The target is an RES domain-containing protein from Bacteroidota.

Target sequence: MLVYRICLAKYADDLFASGYRARWNFKDQFVIYTAATRALACLENVVHRSGEGLTDQFRVLVIEVPDDVLIEEISPAQLPADWEKASRYAVCQPLGDAWYRRRSSAVLRVPSSIVPQEFNYILHSRHPDFKRIRIVAREEFRFDSRIKAQDVG

Starting binder sequence: HNPANEEIIHQLMQRALQVLEEMEQGGASPALRQELEDVLRQLAERVDDPDEKSGFRAMIKILQ

The predicted pose of the binder on its target:
């Protein structure tokens, strides 16, 4: 299956895991956040990066997860009602930490905090199957050219 | 934070996602661009975070 990540062009050559804390991981846990669709990745990039997420310095990484790579899931039923709030990282981080430390799968599917019916896929850069997850395309992020009609003389 | 406002923001985010997917598949018609601009304007008004407001406003400028 394919998943998508928007990143700066200087990081687009490989799948870089910074270890920076996020909703589903503590500091120094080396994971990569991806989205189920290009549209979701775009919207999340806008939400999390203000206006800087709309420049030509970004790339869309098209990432293939082979069909036989195990994907574990966090169900909404495991989460309190307000888990989407930014103040609720303390609810989500322990679940991602448990998955990370178990090292039982290279991929964790979680609900999107901004569009709850959609999914993000968290990649475990320290799992043995991570080497089987690869970038298959690097697309220019051309949000403005795809949205604005171009006059053709 | 207003729980009713949070629900409206979630609905607007879902609508923005749907419009972006339609544009990706079928191109950015004037009607789809106008719908996306309207949704983004409502989002920019309703979110409290200045960085999120700035992101939505920047996206609106690209549509114009």
């Amino acid at each position: 299956m394919l998943v998508y990540r928007i990143c700066l062009a200087k990081y687009a050559d490989d799948l870089f895991a910074s270890g920076y804390r996020a909703r589903w991981n503590f500091k120094d846990q080396f994971v990569i956040y991806t989205a189920a669709t290009r549209a979701l990745a775009c919207l999340e990039n806008v939400v999390h990066r203000s206006g800087e997420g709309l420049t030509d310095q970004f790339r869309v990484l098209v990432i293939e997860v082979p069909d036989d790579v195990l994907i574990e899931e966090i169900s909404p039923a495991q989460l309190p009602a307000d888990w989407e709030k930014a103040s609720r990282y303390a609810v989500c981080q322990p679940l991602g930490d448990a998955w990370y430390r178990r090292r039982s799968s290279a991929v964790l599917r979680v609900p999107s905090s901004i569009v709850p019916q959609e999914f993000n896929y968290i990649l475990h850069s320290r799992h043995p199957d991570f080497k089987r997850i690869r970038i298959v395309a690097r697309e220019e992020f051309r949000f403005d050219s795809r949205i604005k009609a171009q006059d053709v003389g | 934070h207003n729980p009713a406002n949070e629900e409206i923001i979630h609905q607007l985010m879902q609508r923005a996602l749907q419009v972006l997917e339609e544009m990706e598949q079928g191109g950015a018609s004037p009607a789809l661009r106008q719908e996306l601009e309207d949704v983004l304007r409502q989002l920019a008004e309703r979110v409290d975070d200045p960085d999120e407001k700035s992101g939505f406003r920047a996206m609106i400028k690209i549509l114009q």

All structures and binding effects described here were computed, not measured in a laboratory.

The first trial was R33V+D51I+E52P. Binder R33 had rested against target I147, D51 had grazed target S50, and E52 had contacted target V47. At a quick pass, the edits seemed to help predicted binding, and all were kept. V33 made no lasting contact, I51 lay against target H48 and R49, and P52 stayed on V47. Replacing two acidic side chains with nonpolar ones may have suited this patch, though no edit was tested alone.

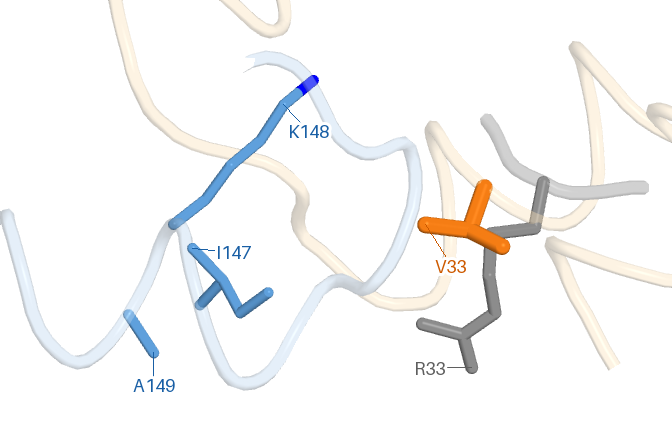
R33V near target I147, K148 and A149, with the old side chain gray, the new one orange and target residues blue. Only one of the repeated predictions is pictured each time, with dashes for its possible hydrogen bonds; the discussion ignores those that don't recur across predictions.

Next came F56Y+I62K, both in helix 3. F56 had covered target V46 and V47, and I62 had met target L54 and F143. Under these edits, predicted binding was worse, and they were dropped. Y56 lost V46, while K62 kept the same neighbors. Each put a polar group against hydrophobic residues, so either could have been responsible.

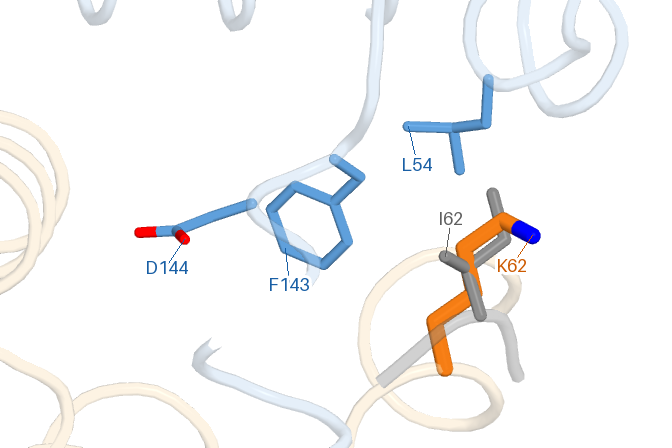
I62K with target L54, F143 and D144.

In E21F+G55F+A58N, the original E21 had touched target A39, close to the like-charged target E118. G55 had skimmed target V46, R49, G51 and L54, and A58 had sat against target G51. The variant sharply reduced predicted binding and was discarded. No reliable complex emerged. A ring replacing the closely surrounded glycine may have kept helix 3 from seating, but the edits were not separated.

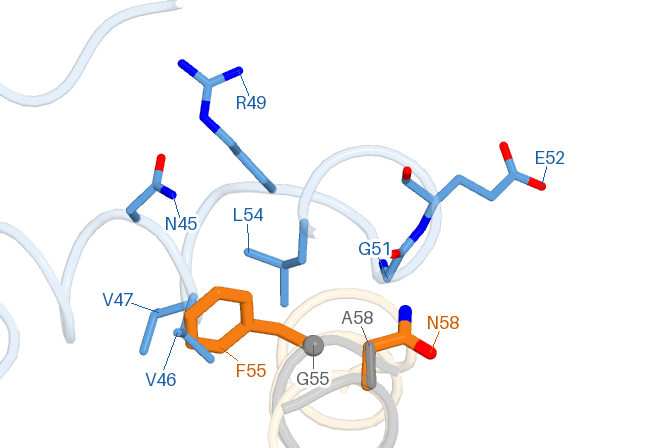
G55F+A58N laid onto the earlier design's pose, with target residues including V46, R49, G51 and L54.

L17E changed a helix 1 leucine nestled among target A39, L40, V115 and E118. Its predicted effect on binding was strongly unfavorable, so the leucine stayed. The binder could not be placed with confidence, probably because the edit buried a negative charge in a largely hydrophobic site beside another glutamate.

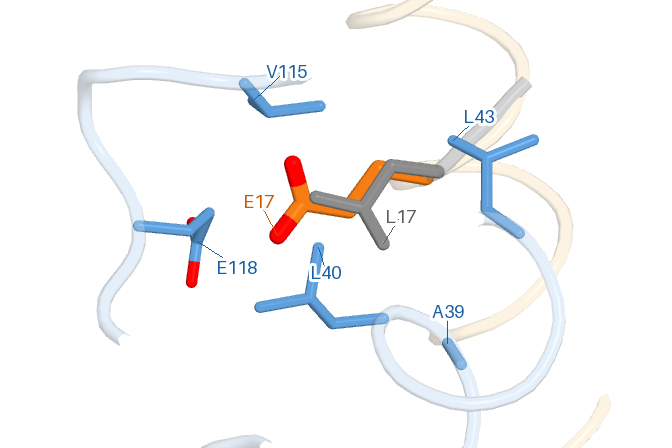
L17E laid onto the earlier design's pose, with target A39, L40, L43, V115 and E118.

Q14R replaced a glutamine that had hydrogen-bonded to target Q117. This edit on the binder sent predicted binding up against the best design so far, and it was carried forward. R14 lay along target V115 and Q117, where its longer side chain may have covered more surface.

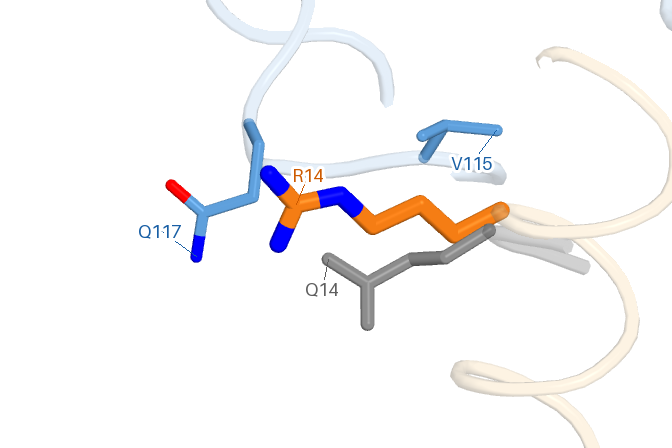
Q14R with target V115 and Q117.

M59F altered a helix 3 methionine that had contacted target V46, L54 and F143. The computed binding outcome was a wash, and methionine remained. F59 reached target C42 but gave up L54, apparently an even trade of hydrophobic contacts.

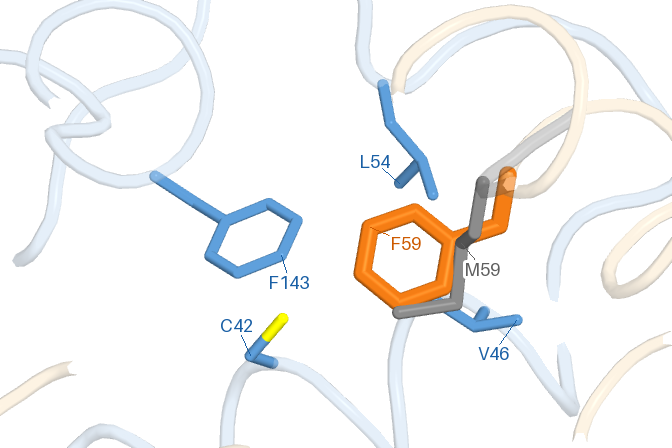
M59F with target C42, V46, L54 and F143.

E21A removed a glutamate that had hydrogen-bonded to target T37 and touched target A39, near target E118. On a first look it seemed neutral for predicted binding, and it was not adopted. A21 only brushed A39. Relief of the charge repulsion may have offset the lost hydrogen bond.

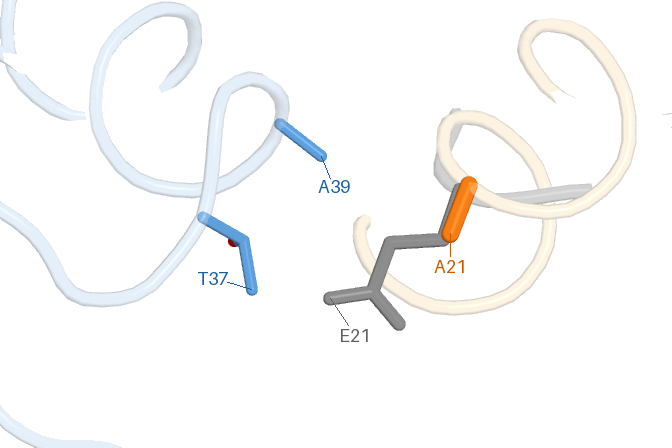
E21A with target T37 and A39.

M13L+L17V changed neighboring turns of helix 1. M13 had contacted target L43 and I114, and L17 had spanned target A39, L40, L43, V115 and E118. With this pair, modelled binding was worse, and neither edit was kept. L13 held the methionine's contacts, but V17 retained only L43. The likelier cause was that valine was too short to fill the leucine's site.

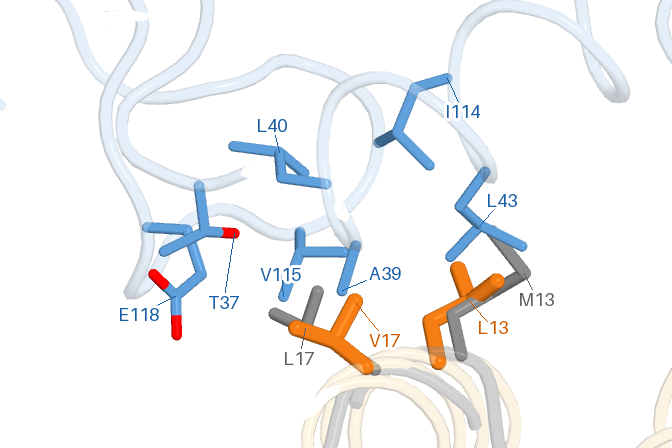
M13L+L17V with target residues including A39, L40, L43, I114, V115 and E118.

Before L20V+E21A+A58S, binder L20 had leaned on target L43, E21 had engaged target T37 and A39, and A58 had lightly touched target G51 and L54. The variant cut predicted binding steeply relative to the best design so far and was set aside. V20 met target A39 and F143 instead of L43, A21 grazed A39, and S58 contacted G51. Binder H10 and R14 also lost target E84 and V115, respectively. Since E21A alone had been neutral, suspicion fell on L20V or A58S, both of which introduced residues less favorable in a helix.

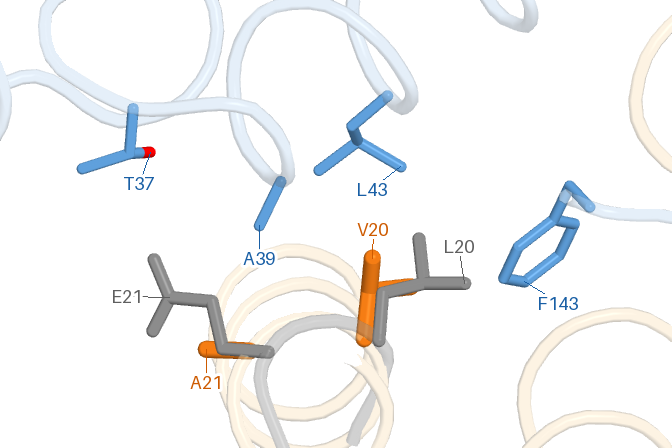
L20V+E21A with target T37, A39, L43 and F143.

A28V enlarged a loop residue that had faint contact with target I147 and A149. The predicted effect on binding was null, and alanine was retained. V28 merely skimmed target Q150, so the added bulk apparently found nothing to fill.

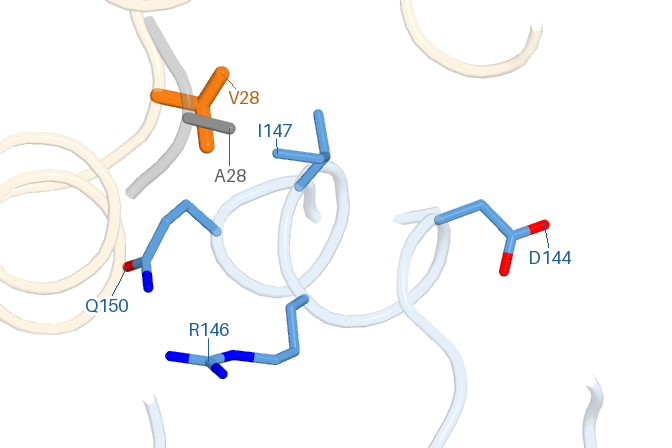
A28V with target D144, R146, I147 and Q150.

M13W+G55A followed. M13 had rested on target L43 and I114, and the backbone of G55 had hydrogen-bonded to target S50. Predicted binding went far down, and both edits were rejected. The complex had no dependable arrangement. Tryptophan may have been too bulky, or even a methyl group at position 55 may have crowded the target. Both variants that replaced G55 lost their pose, though each carried other edits.

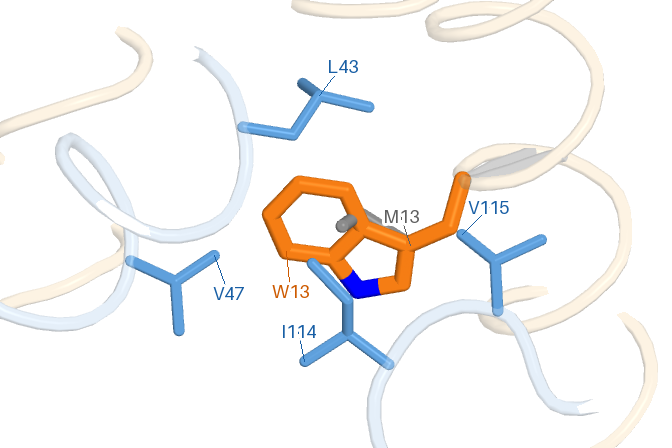
M13W laid onto the earlier design's pose, with target L43, V47, I114 and V115.

A58N+M59F changed adjacent helix 3 residues. A58 had been at the fringe of target G51 and L54, and M59 had contacted target V46, L54 and F143. Against the best design so far, the predicted binding outcome was a gain, and both were carried forward. N58 hydrogen-bonded to the backbone of target S50, and F59 added target C42 while keeping the methionine's partners, although binder H10 and R14 lost target E84 and V115. Because M59F alone had been neutral, the asparagine's bond probably made the difference, by itself or together with the ring.

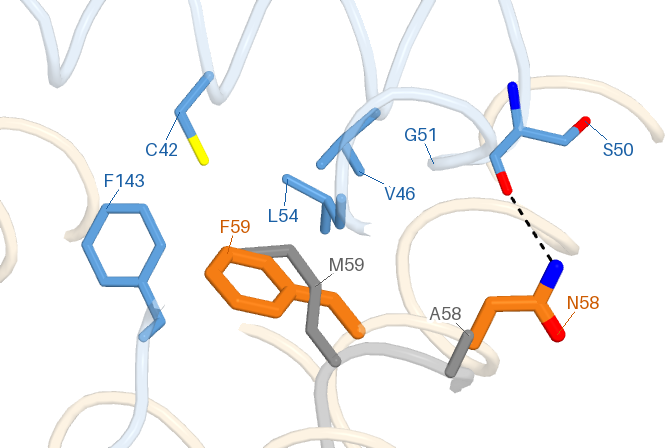
A58N+M59F with target C42, V46, S50, G51, L54 and F143.

Going into M13L+S54K, binder M13 had contacted target I114, and binder S54 had just reached target S50. The pair appeared to help predicted binding and was kept. L13 sat on target L43, which binder A16, L17 and L20 no longer contacted, and K54 lay against S50. The lysine's reach may have helped, but the contacts did not settle which edit mattered. The result did support the view that L17V had caused the earlier loss with M13L+L17V.

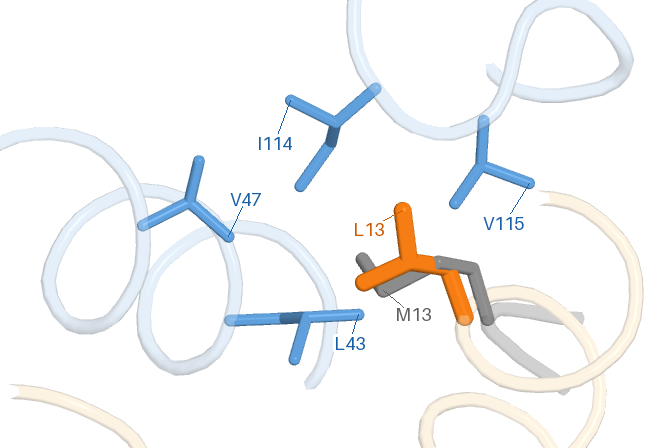
M13L with target L43, V47, I114 and V115.

V33R restored the starting residue in helix 2, where valine had made no persistent target contact. Under this reversal, predicted binding was essentially unaffected, and valine stayed. R33 only grazed target F143 and D144. This suggested that the first trial's gain had come mainly from position 51 or 52.

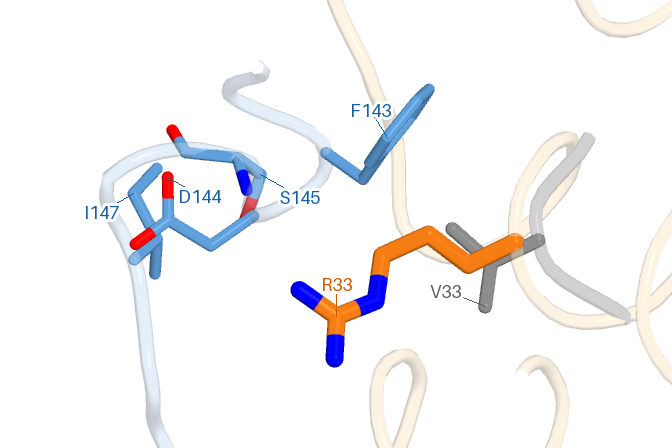
V33R with target F143, D144, S145 and I147.

H10K+V19I changed a histidine that had brushed target E84 and a valine with no stable target contact. The variant did essentially nothing to computed binding and was not taken up. K10 formed a salt bridge with E84, while I19 stayed clear of the target. A charge pair at the edge of the interface may have gained little over contact with water.

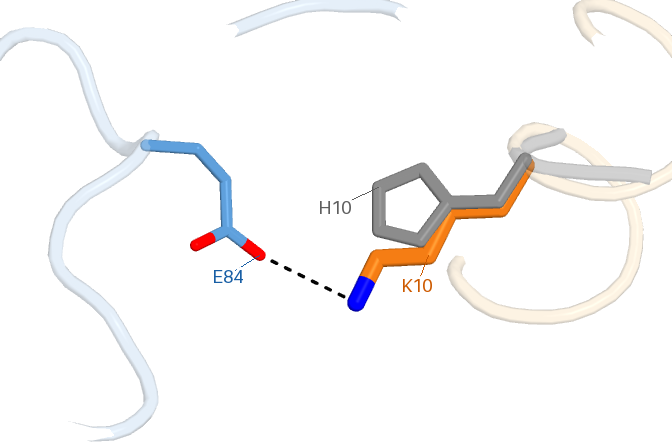
H10K with target E84.

In E6H+F56I, the original E6 had had no regular target partner, while F56 had lain across target V46 and V47. The predicted effect on binding was unfavorable, and the edits were dropped. H6 skimmed target E84, I56 kept only a faint touch on V46, and binder I51 lost target H48. As with F56Y+I62K, coverage of the valine pair shrank, making position 56 the likelier cause, though it was never changed alone.

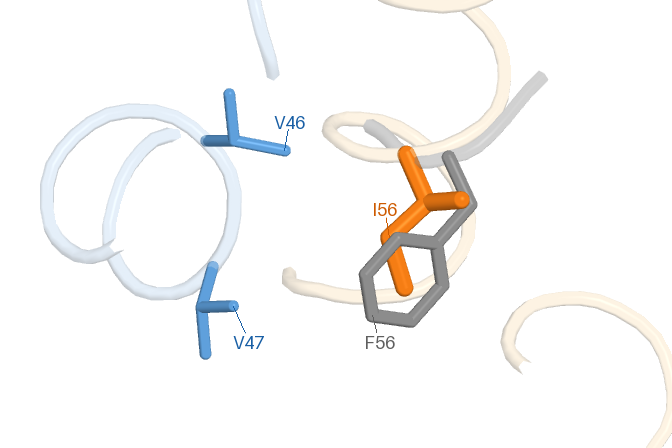
F56I with target V46 and V47.

The best design overall carried M13L+Q14R+R33V+D51I+E52P+S54K+A58N+M59F. Its predicted binding was far better than that of the starting design, and its interface was modelled with confidence.

Final binder sequence: HNPANEEIIHQLLRRALQVLEEMEQGGASPALVQELEDVLRQLAERVDDPIPKKGFRNFIKILQ

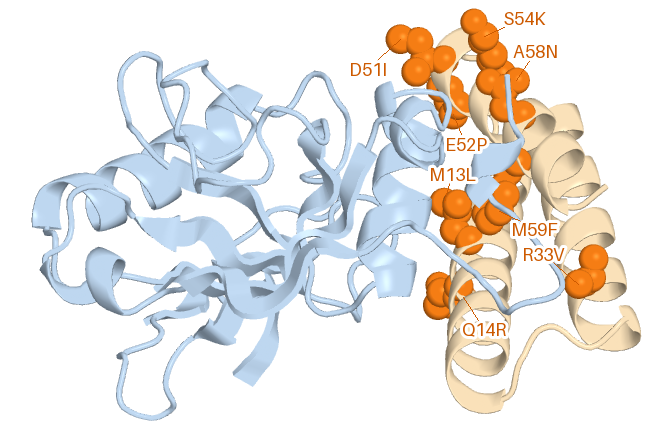
The whole final complex, with the target pale blue, the binder pale orange and side chains that differ from the start as orange spheres.

For this target, the predictions favored hydrophobic side chains of well-matched size on helices 1 and 3. On helix 1, that meant binder L17 among target A39, L40, V115 and E118, with L13 on target L43 and L20 on target A39 and F143. On helix 3, it meant F56 across target V46 and V47, phenylalanine or methionine at 59 against target V46 and F143, and I62 on target L54.

Around target V47 to S50, the favored designs had nonpolar I51 and P52, K54 alongside S50, and N58 bonded to the S50 backbone. Arginine was preferred to glutamine at binder position 14, although its contacts did not persist in the final model. Binder E24 paired with target R38 in both the starting and final designs but was never varied. The substitutions tried at binder positions 10, 19, 28 and 33, and alanine at 21, made little predicted difference.

The clearest thing to avoid was a negative charge at binder position 17. On the weaker evidence of combined edits, the predictions also disfavored valine at 17 or 20, tryptophan at 13, any side chain at 55, tyrosine or isoleucine at 56, serine at 58 and lysine at 62.